The target was a GST N-terminal domain-containing protein from Chrysomelidae.

Target sequence: MSTKHLTVGSVEPPRTEGLLRLYTMKFCPFAQRAALVLKAKNIPHDVVYINLFKKPEWYSKINEKTLVPSILDGDKIVVESLDIADYLDEKYPENPLYPADPAAKQKIKDIINKAGAAQGVFINLLLGKEENSAEEWAKLFIEALQPLEEELSQREHLSLVEINLEWQIT

Starting minibinder sequence: HLTFEEKLILLGRGLMAAAADYRQVEKDLRDVDAGDDKEIDRLFAEMESIVRALAGYFADFRRSLQ

Modelled complex:
């Protein structure tokens, strides 16, 4: 079946009992982290695609901000891609997202925080909220990305977190 | 050979062009008939193309620094 994004006037599809549900939008850069975690941990789930540009009326009951991603696991709703990743890592401990060493874990958390700054610059560009020259935009991006480039160049292996950061940068 | 400043301007121009394309796709997705599945699919494919273009601009910039 082709990907059908549910929109205004739709109803939420029935759930399969015991199956985790991912709410996302196809090719959404902000939802990729949750999808990658589910695949990396081989967690059984179904997918409901949300048209964020003509949002279903029922979706606010799942995600108050009406954003993606969200998951529904039994009766538990988890929103925000980082909170979803932590929830899944705790419930499905295979293929851990973080190293056991607390210092190494904190370093990865610091990288994720630095990625938030780059994401902020990206969102400001997309929304057209600021009027900057081409050179000014490039400088803002490079300054926000420089700490990430330094951190990523020091790593010899990929983690799921690192893959998500590269996705957000590209 | 381009200067560092010229490389920054090229990157910024690519980012601004992709952002403008993204905003147009967003507007078109808001305007399209909710039942027009073919046009909705085309618009999401265009969104994928914009994301790939963004990745390309950063890759080109990194290569230009060698």
């Amino acid at each position: 079946m082709s990907t059908k994004h549910l929109t205004v006037g739709s109803v939420e599809p029935p759930r399969t009992e015991g199956l985790l549900r991912l709410y996302t939008m196809k090719f959404c850069p902000f939802a990729q982290r949750a999808a990658l975690v589910l695949k990396a941990k081989n967690i059984p789930h179904d997918v409901v695609y949300i048209n964020l540009f003509k949002k279903p009326e029922w979706y606010s009951k799942i995600n108050e901000k009406t954003l993606v991603p969200s998951i529904l696991d039994g009766d538990k709703i988890v929103v925000e891609s980082l909170d979803i990743a932590d929830y899944l890592d705790e419930k499905y401990p295979e293929n851990p997202l973080y190293p056991a060493d607390p210092a190494a874990k904190q370093k990865i958390k610091d990288i994720i925080n630095k990625a938030g700054a780059a994401q902020g610059v990206f969102i400001n560009l997309l929304l057209g909220k600021e009027e900057n020259s081409a050179e000014e935009w490039a400088k803002l991006f490079i300054e926000a990305l420089q700490p990430l480039e330094e951190e990523l160049s020091q790593r010899e292996h990929l983690s799921l977190v690192e893959i998500n950061l590269e996705w957000q940068i590209t | 050979h381009l200067t560092f400043e010229e490389k920054l301007i090229l990157l910024g121009r690519g980012l601004m062009a992709a952002a403008a394309d993204y905003r147009q796709v967003e507007k078109d997705l808001r305007d399209v008939d909710a039942g027009d599945d073919k046009e909705i699919d085309r618009l999401f494919a265009e969104m994928e193309s914009i994301v790939r273009a963004l990745a390309g601009y950063f890759a080109d910039f990194r290569r230009s620094l060698q």

All structures and effects on binding were computed, not measured.

The complex formed by the target and the binder bearing F44I+E48V was predicted to be looser than with the starting design. On the binder's second helix, F44 had rested against target H5 and M25, and E48 against target F27. The variant could not be placed reliably, so its contacts were unknown, though the shorter, branched side chains may have fallen short of this patch.

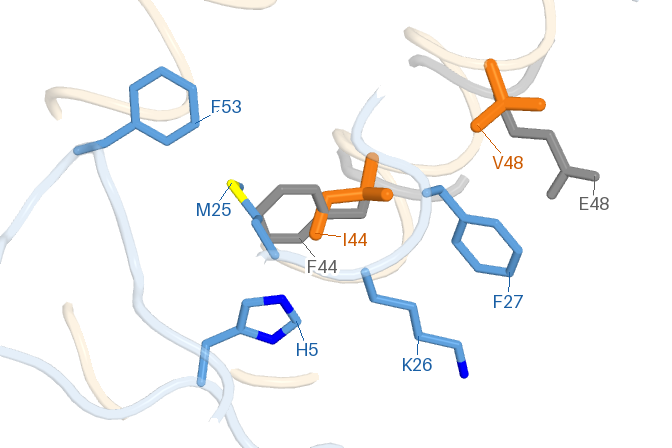
F44I+E48V near target H5, M25 and F27, with old side chains in gray, new ones in orange and target residues in blue. Dashes in these pictures mark polar contacts in a single prediction; some don't hold up in repeat predictions, and the text doesn't count them.

With L15E+E26R in the binder, the complex was expected to be less stable. Both positions lay on the first helix, where L15 had met target F141 and E26 had met target F53. No dependable arrangement emerged for the variant. Burying a carboxylate beside a phenylalanine is generally costly, but the arginine could also have contributed.

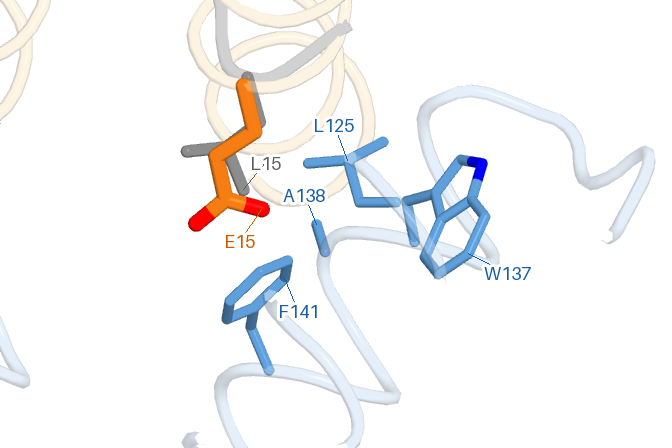
L15E laid onto the earlier pose, near target L125, W137 and F141.

In simulations of the complex, the L29F+D41Q variant was predicted to bind less favorably than the starting design. Binder L29, late in the first helix, had leaned on target F53, while D41 on the second only grazed target S2 and T3. A rigid ring may have fitted poorly beside target F53, but the variant's placement was too uncertain to tell.

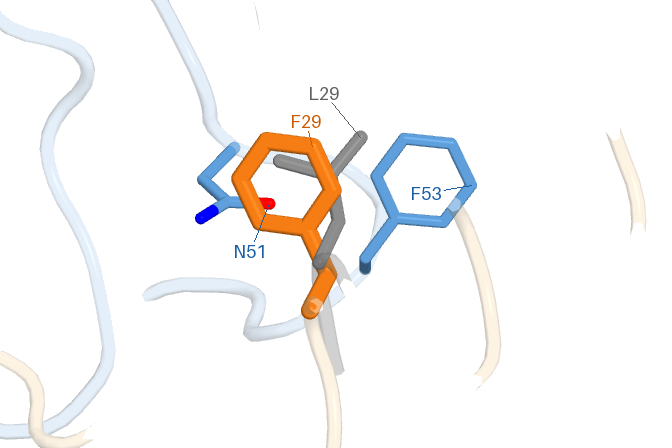
L29F beside target N51 and F53.

Predicted binding with I9T+L10Q held. On the first helix, I9 had lain against target E135, whereas the smaller threonine only brushed it and A134. Position 10 had no lasting contact in either form. Elsewhere, binder F58 reached target V161 and L165, and binder R62 formed a salt bridge with target E162, without net benefit. The starting design was kept.

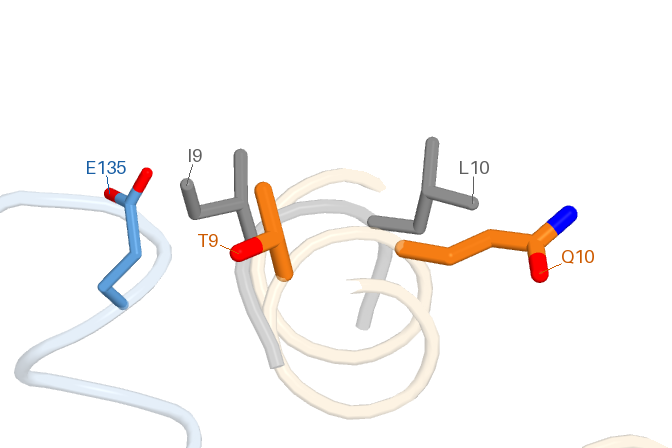
I9T+L10Q with target E135.

The binder bearing L8F+Y22M formed what was likely a looser modelled complex than the starting design. These first-helix residues had touched separate spots, L8 at target A138 and K139, and Y22 at target L126. Without a trustworthy structure of the variant, crowding at the first could not be distinguished from loss of aromatic packing at the second.

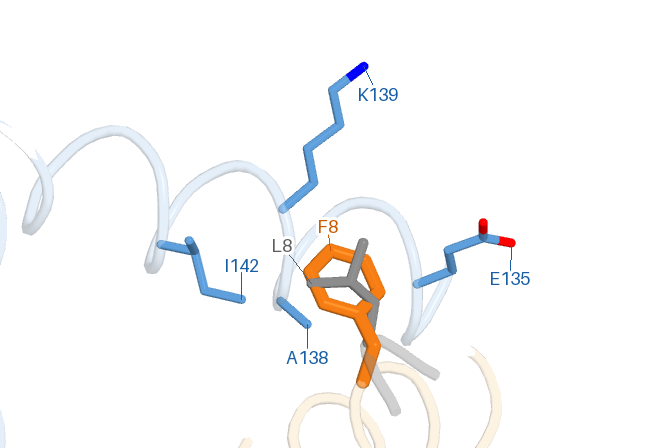
L8F near target A138, K139 and I142.

Once the binder acquired G12I+D31E, the complex was predicted to be far more stable. G12, on the first helix, had no side chain and scarcely reached target A134 and A138. Isoleucine nestled against both, and against target W137 and F141. Position 31 only skimmed target K54 before and after, so filling a hydrophobic hollow at position 12 was the likelier explanation, although neither replacement was tested alone.

Nearby, binder E5 and L8 gained contact with target I142, and binder R13 paired with target E135. Binder L8, L15 and L54 lost their contacts with target K139, F141 and F122, respectively. This variant became the best design so far, and both replacements were carried forward.

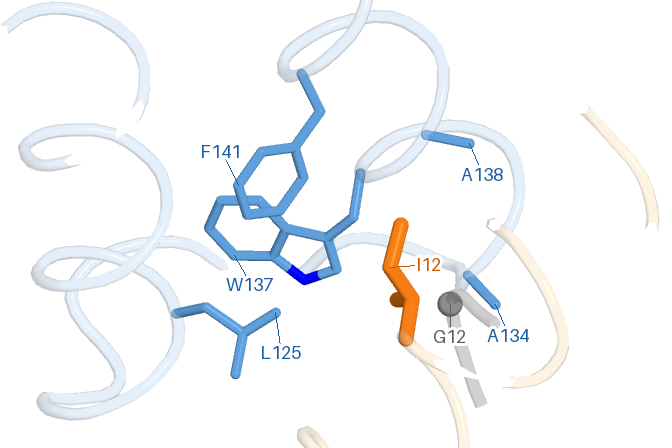
G12I among target A134, W137, A138 and F141.

In simulations, the R23L+M47F variant was predicted to bind far less favorably than the best design so far. R23, on the first helix, had hydrogen-bonded to the backbone of target L125 and L126 and lain along L126, L127 and G128. Leucine, whose side chain cannot donate hydrogen bonds, retained only L127. Binder position 47 touched target F27 and F53 with either residue, which pointed to the missing arginine as the probable cause.

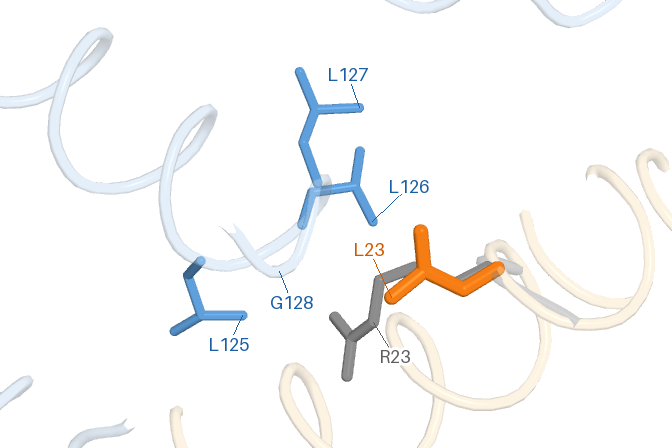
R23L beside target L125, L126, L127 and G128.

Computed binding with G14K+V51I improved. On the second helix, position 51 exchanged contact with target I169 for P29, while position 14 on the first stayed clear of the target. Binder F44 also gained target F53, and binder R62 lost its salt bridge to target E162. The larger isoleucine might have fitted better, or replacing a flexible glycine might have steadied the helix. Both replacements were carried forward in the new best design so far.

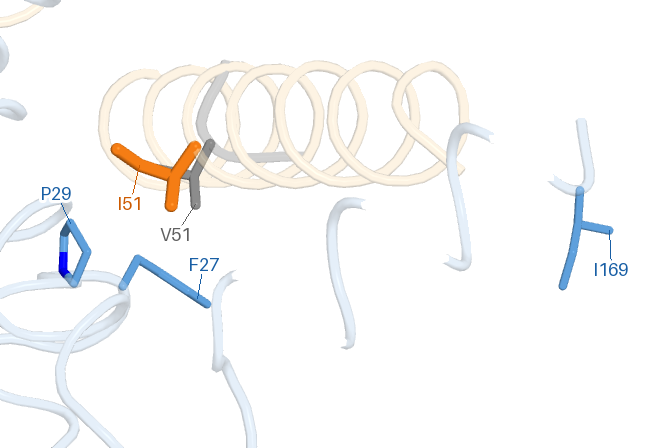
V51I with target F27, P29 and I169.

The complex with the binder bearing L15F+Y22T was predicted to be far looser than with the best design so far. Binder L15 had sat against target F122 and L125, whereas phenylalanine met F122 and L126. Threonine at 22 hardly reached target L126, which the tyrosine had covered. Binder L8, L11 and I12 found new partners, but I12 lost target F141, F44 lost target F53, and R23 lost its hydrogen bond to target L125. Redistributing bulk along the first helix seemed to have disturbed the wider fit.

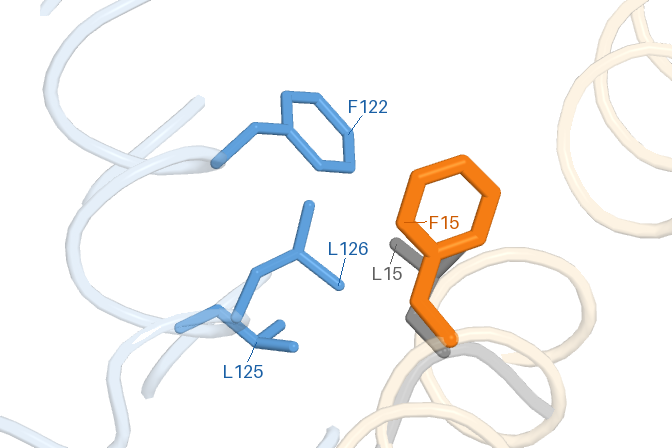
L15F near target F122, L125 and L126.

Given L8F+R23L, the complex was expected to be far less stable. Phenylalanine at binder position 8 kept target A138 and traded I142 for F141, and binder I9 picked up target A134. Leucine at 23 again gave up the backbone hydrogen bonds and touched only target L127. Two large setbacks sharing R23L suggested that the arginine was an anchor, although L8F had also appeared in an unfavorable pair.

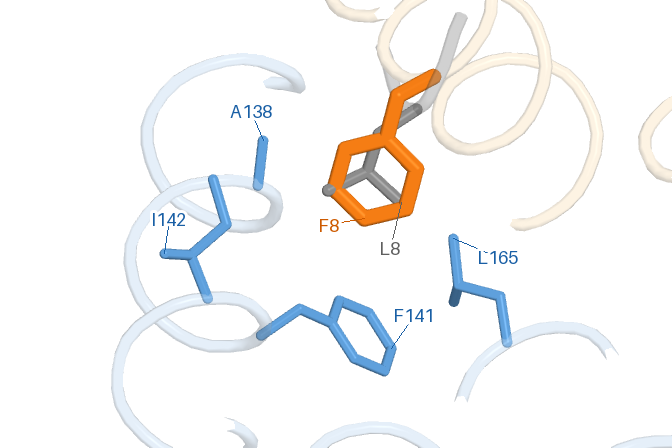
L8F among target A138, F141 and I142.

The simulated I9T+L54M variant was expected to bind about as favorably as the best design so far. Binder T9 touched target A134 as well as E135. On the second helix, the longer methionine settled against target F122 and L126, which L54 had only grazed. Meanwhile, binder L15 lost target F122 and L125, so one hydrophobic contact may simply have substituted for another. Neither replacement was kept.

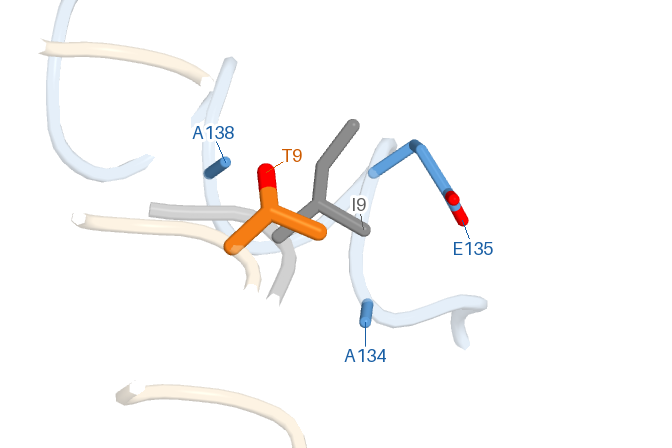
I9T beside target A134, E135 and A138.

Modelled binding with A17P+R62A was essentially unchanged. Position 17 on the first helix stayed away from the target, and alanine at 62 on the second touched target E162, where the arginine had no steady partner. Binder L15 and M16 lost target L125, and binder I51 lost target P29. Proline usually strains a helix, and the contacts did not explain why it was tolerated. The pair was not adopted.

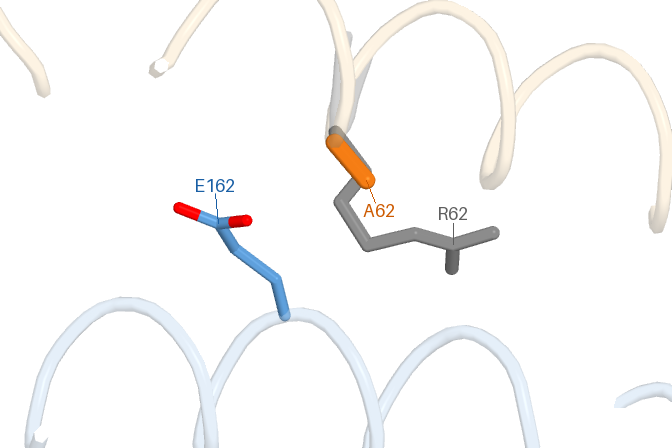
R62A with target E162.

The predicted complex of the binder bearing D41Y+F58N was likely no different in tightness from that of the best design so far. On the second helix, position 41 met target S2 as either aspartate or tyrosine. Asparagine at 58 touched target L165 in place of the phenylalanine's contact with target F122, suggesting that this aromatic pairing was dispensable. The variant was set aside.

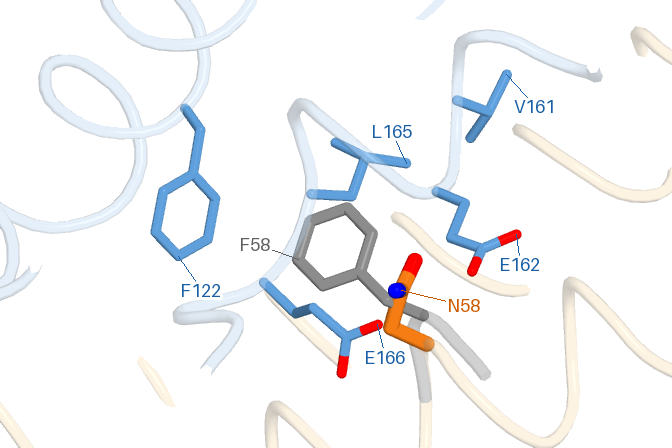
F58N near target F122 and L165.

With D37E+I51V in the binder, the complex was expected to be as stable as before, and neither replacement was retained. Glutamate at 37, on the second helix, preserved the negative charge and the salt bridge to target K4. Valine at 51 rested on target F27 instead of P29. Restoring valine at no evident cost cast doubt on isoleucine as the sole source of the earlier G14K+V51I gain.

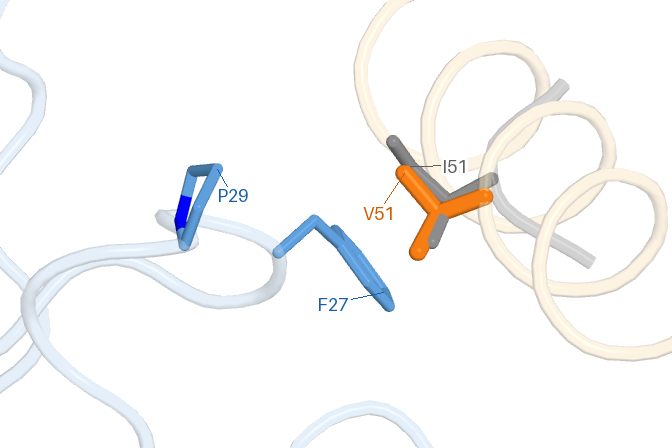
I51V beside target F27 and P29.

In simulations, the E5Y+M16L variant was predicted to bind as favorably as the best design so far, which stayed in place. Early in the first helix, tyrosine added target A138 to the glutamate's contact with target I142. Leucine at 16 kept target L125, A134 and W137 but not S133, and binder I9 gained target A134. Either methionine or leucine appeared able to cover this largely nonpolar patch.

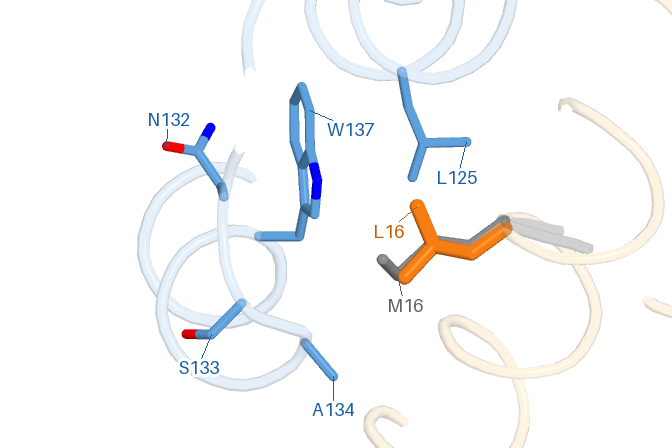
M16L among target L125, S133, A134 and W137.

Predicted binding with L15F+L29V worsened, and the binder shifted on the target. Phenylalanine at 15 met target F141 and L145 instead of F122 and L125, while the shorter valine at 29 no longer reached target F53. Binder I12, F44 and I51 lost target F141, M25 and P29, respectively. Both variants containing L15F had thus separated binder I12 from target F141, hinting that the ring interfered with neighboring packing.

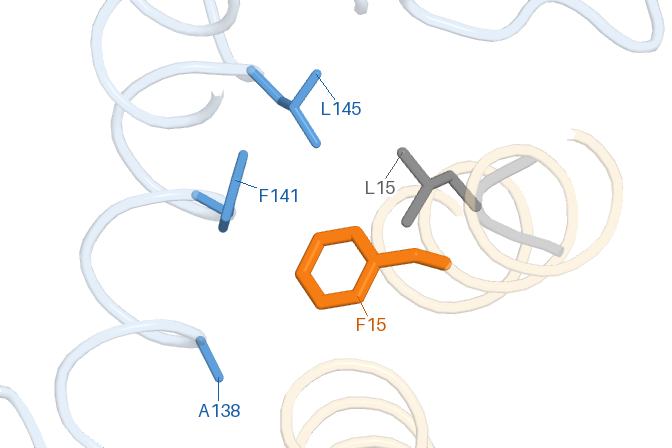
L15F near target A138, F141 and L145, with the old binder laid onto the new pose.

The complex formed with the binder bearing I9R+Y22R was computed to be looser than with the best design so far. The arginines kept the old partners, target E135 for position 9 and target L126 for position 22, but R9 made no salt bridge. Binder M47 lost target F53, and binder I51 lost target P29. A charged side chain was plausibly a poorer cover for target L126 than the tyrosine ring.

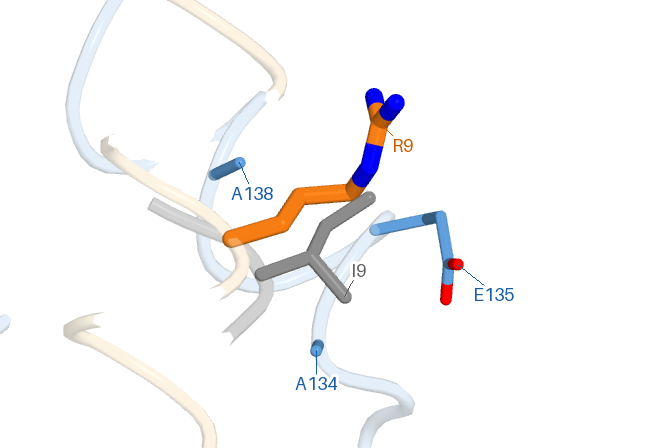
I9R beside target A134, E135 and A138.

After the binder acquired D37E+I51D, the complex was predicted to be less stable. This time binder E37 made only glancing contact with target K4. Aspartate at 51 lay against target F27 rather than P29, and binder M47 also reached F27. Because D37E had been tolerated alongside valine at 51, the comparison implicated the aspartate, probably through the cost of placing a charge against a nonpolar ring.

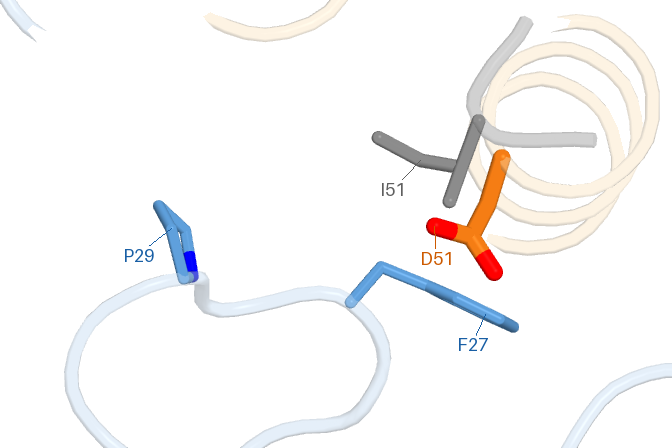
I51D with target F27 and P29.

In simulations of the complex, the I12V+I51V variant was computed to bind about as favorably as the best design so far and was not adopted. Valine at 12 kept the isoleucine's contacts with target A134, W137, A138 and F141, while valine at 51 left target P29 and only brushed F27. A slightly smaller branched side chain seemed sufficient at both positions.

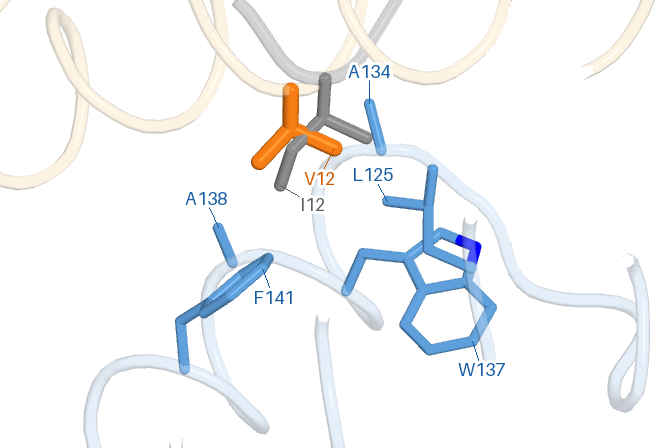
I12V among target A134, W137, A138 and F141.

The best design overall carried G12I+G14K+D31E+V51I. Its interface was modelled with confidence, and it was predicted to bind far better than the starting design.

Final sequence: HLTFEEKLILLIRKLMAAAADYRQVEKDLREVDAGDDKEIDRLFAEMESIIRALAGYFADFRRSLQ

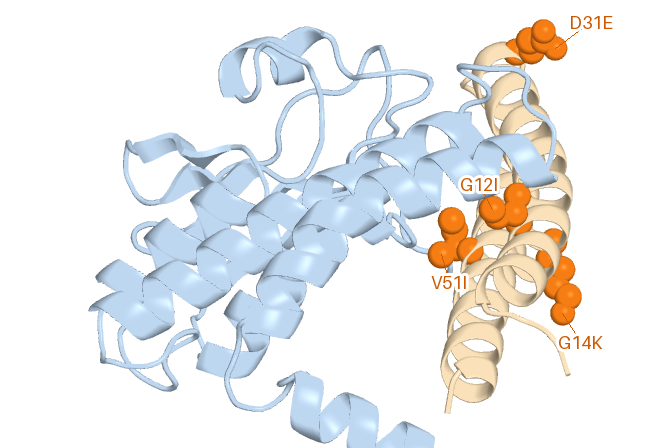
The whole final complex, with the target in pale blue, the binder in pale orange and side chains that differ from the start as orange spheres.

The predictions favored a binder whose first helix laid aliphatic side chains against the target's hydrophobic helical surface. That meant isoleucine or valine at 12 beside target W137 and F141, leucine at 8 and 15, and methionine or leucine at 16. They also favored tyrosine at 22 over target L126, and arginine at 23 to hydrogen-bond with the backbone of target L125 and L126. At the target's loops, the preferred designs kept binder L29 and F44 against target F53, with isoleucine or valine at 51 near target F27 and P29. Binder positions 5, 10, 54, 58 and 62 appeared more forgiving.

Since replacements came in pairs, most single-position preferences remained inferences. With that caution, the predictions argued against phenylalanine at 8 or 15, smaller side chains at 29 or 44, charges facing nonpolar surface at 15, 22 or 51, and especially the loss of arginine at 23.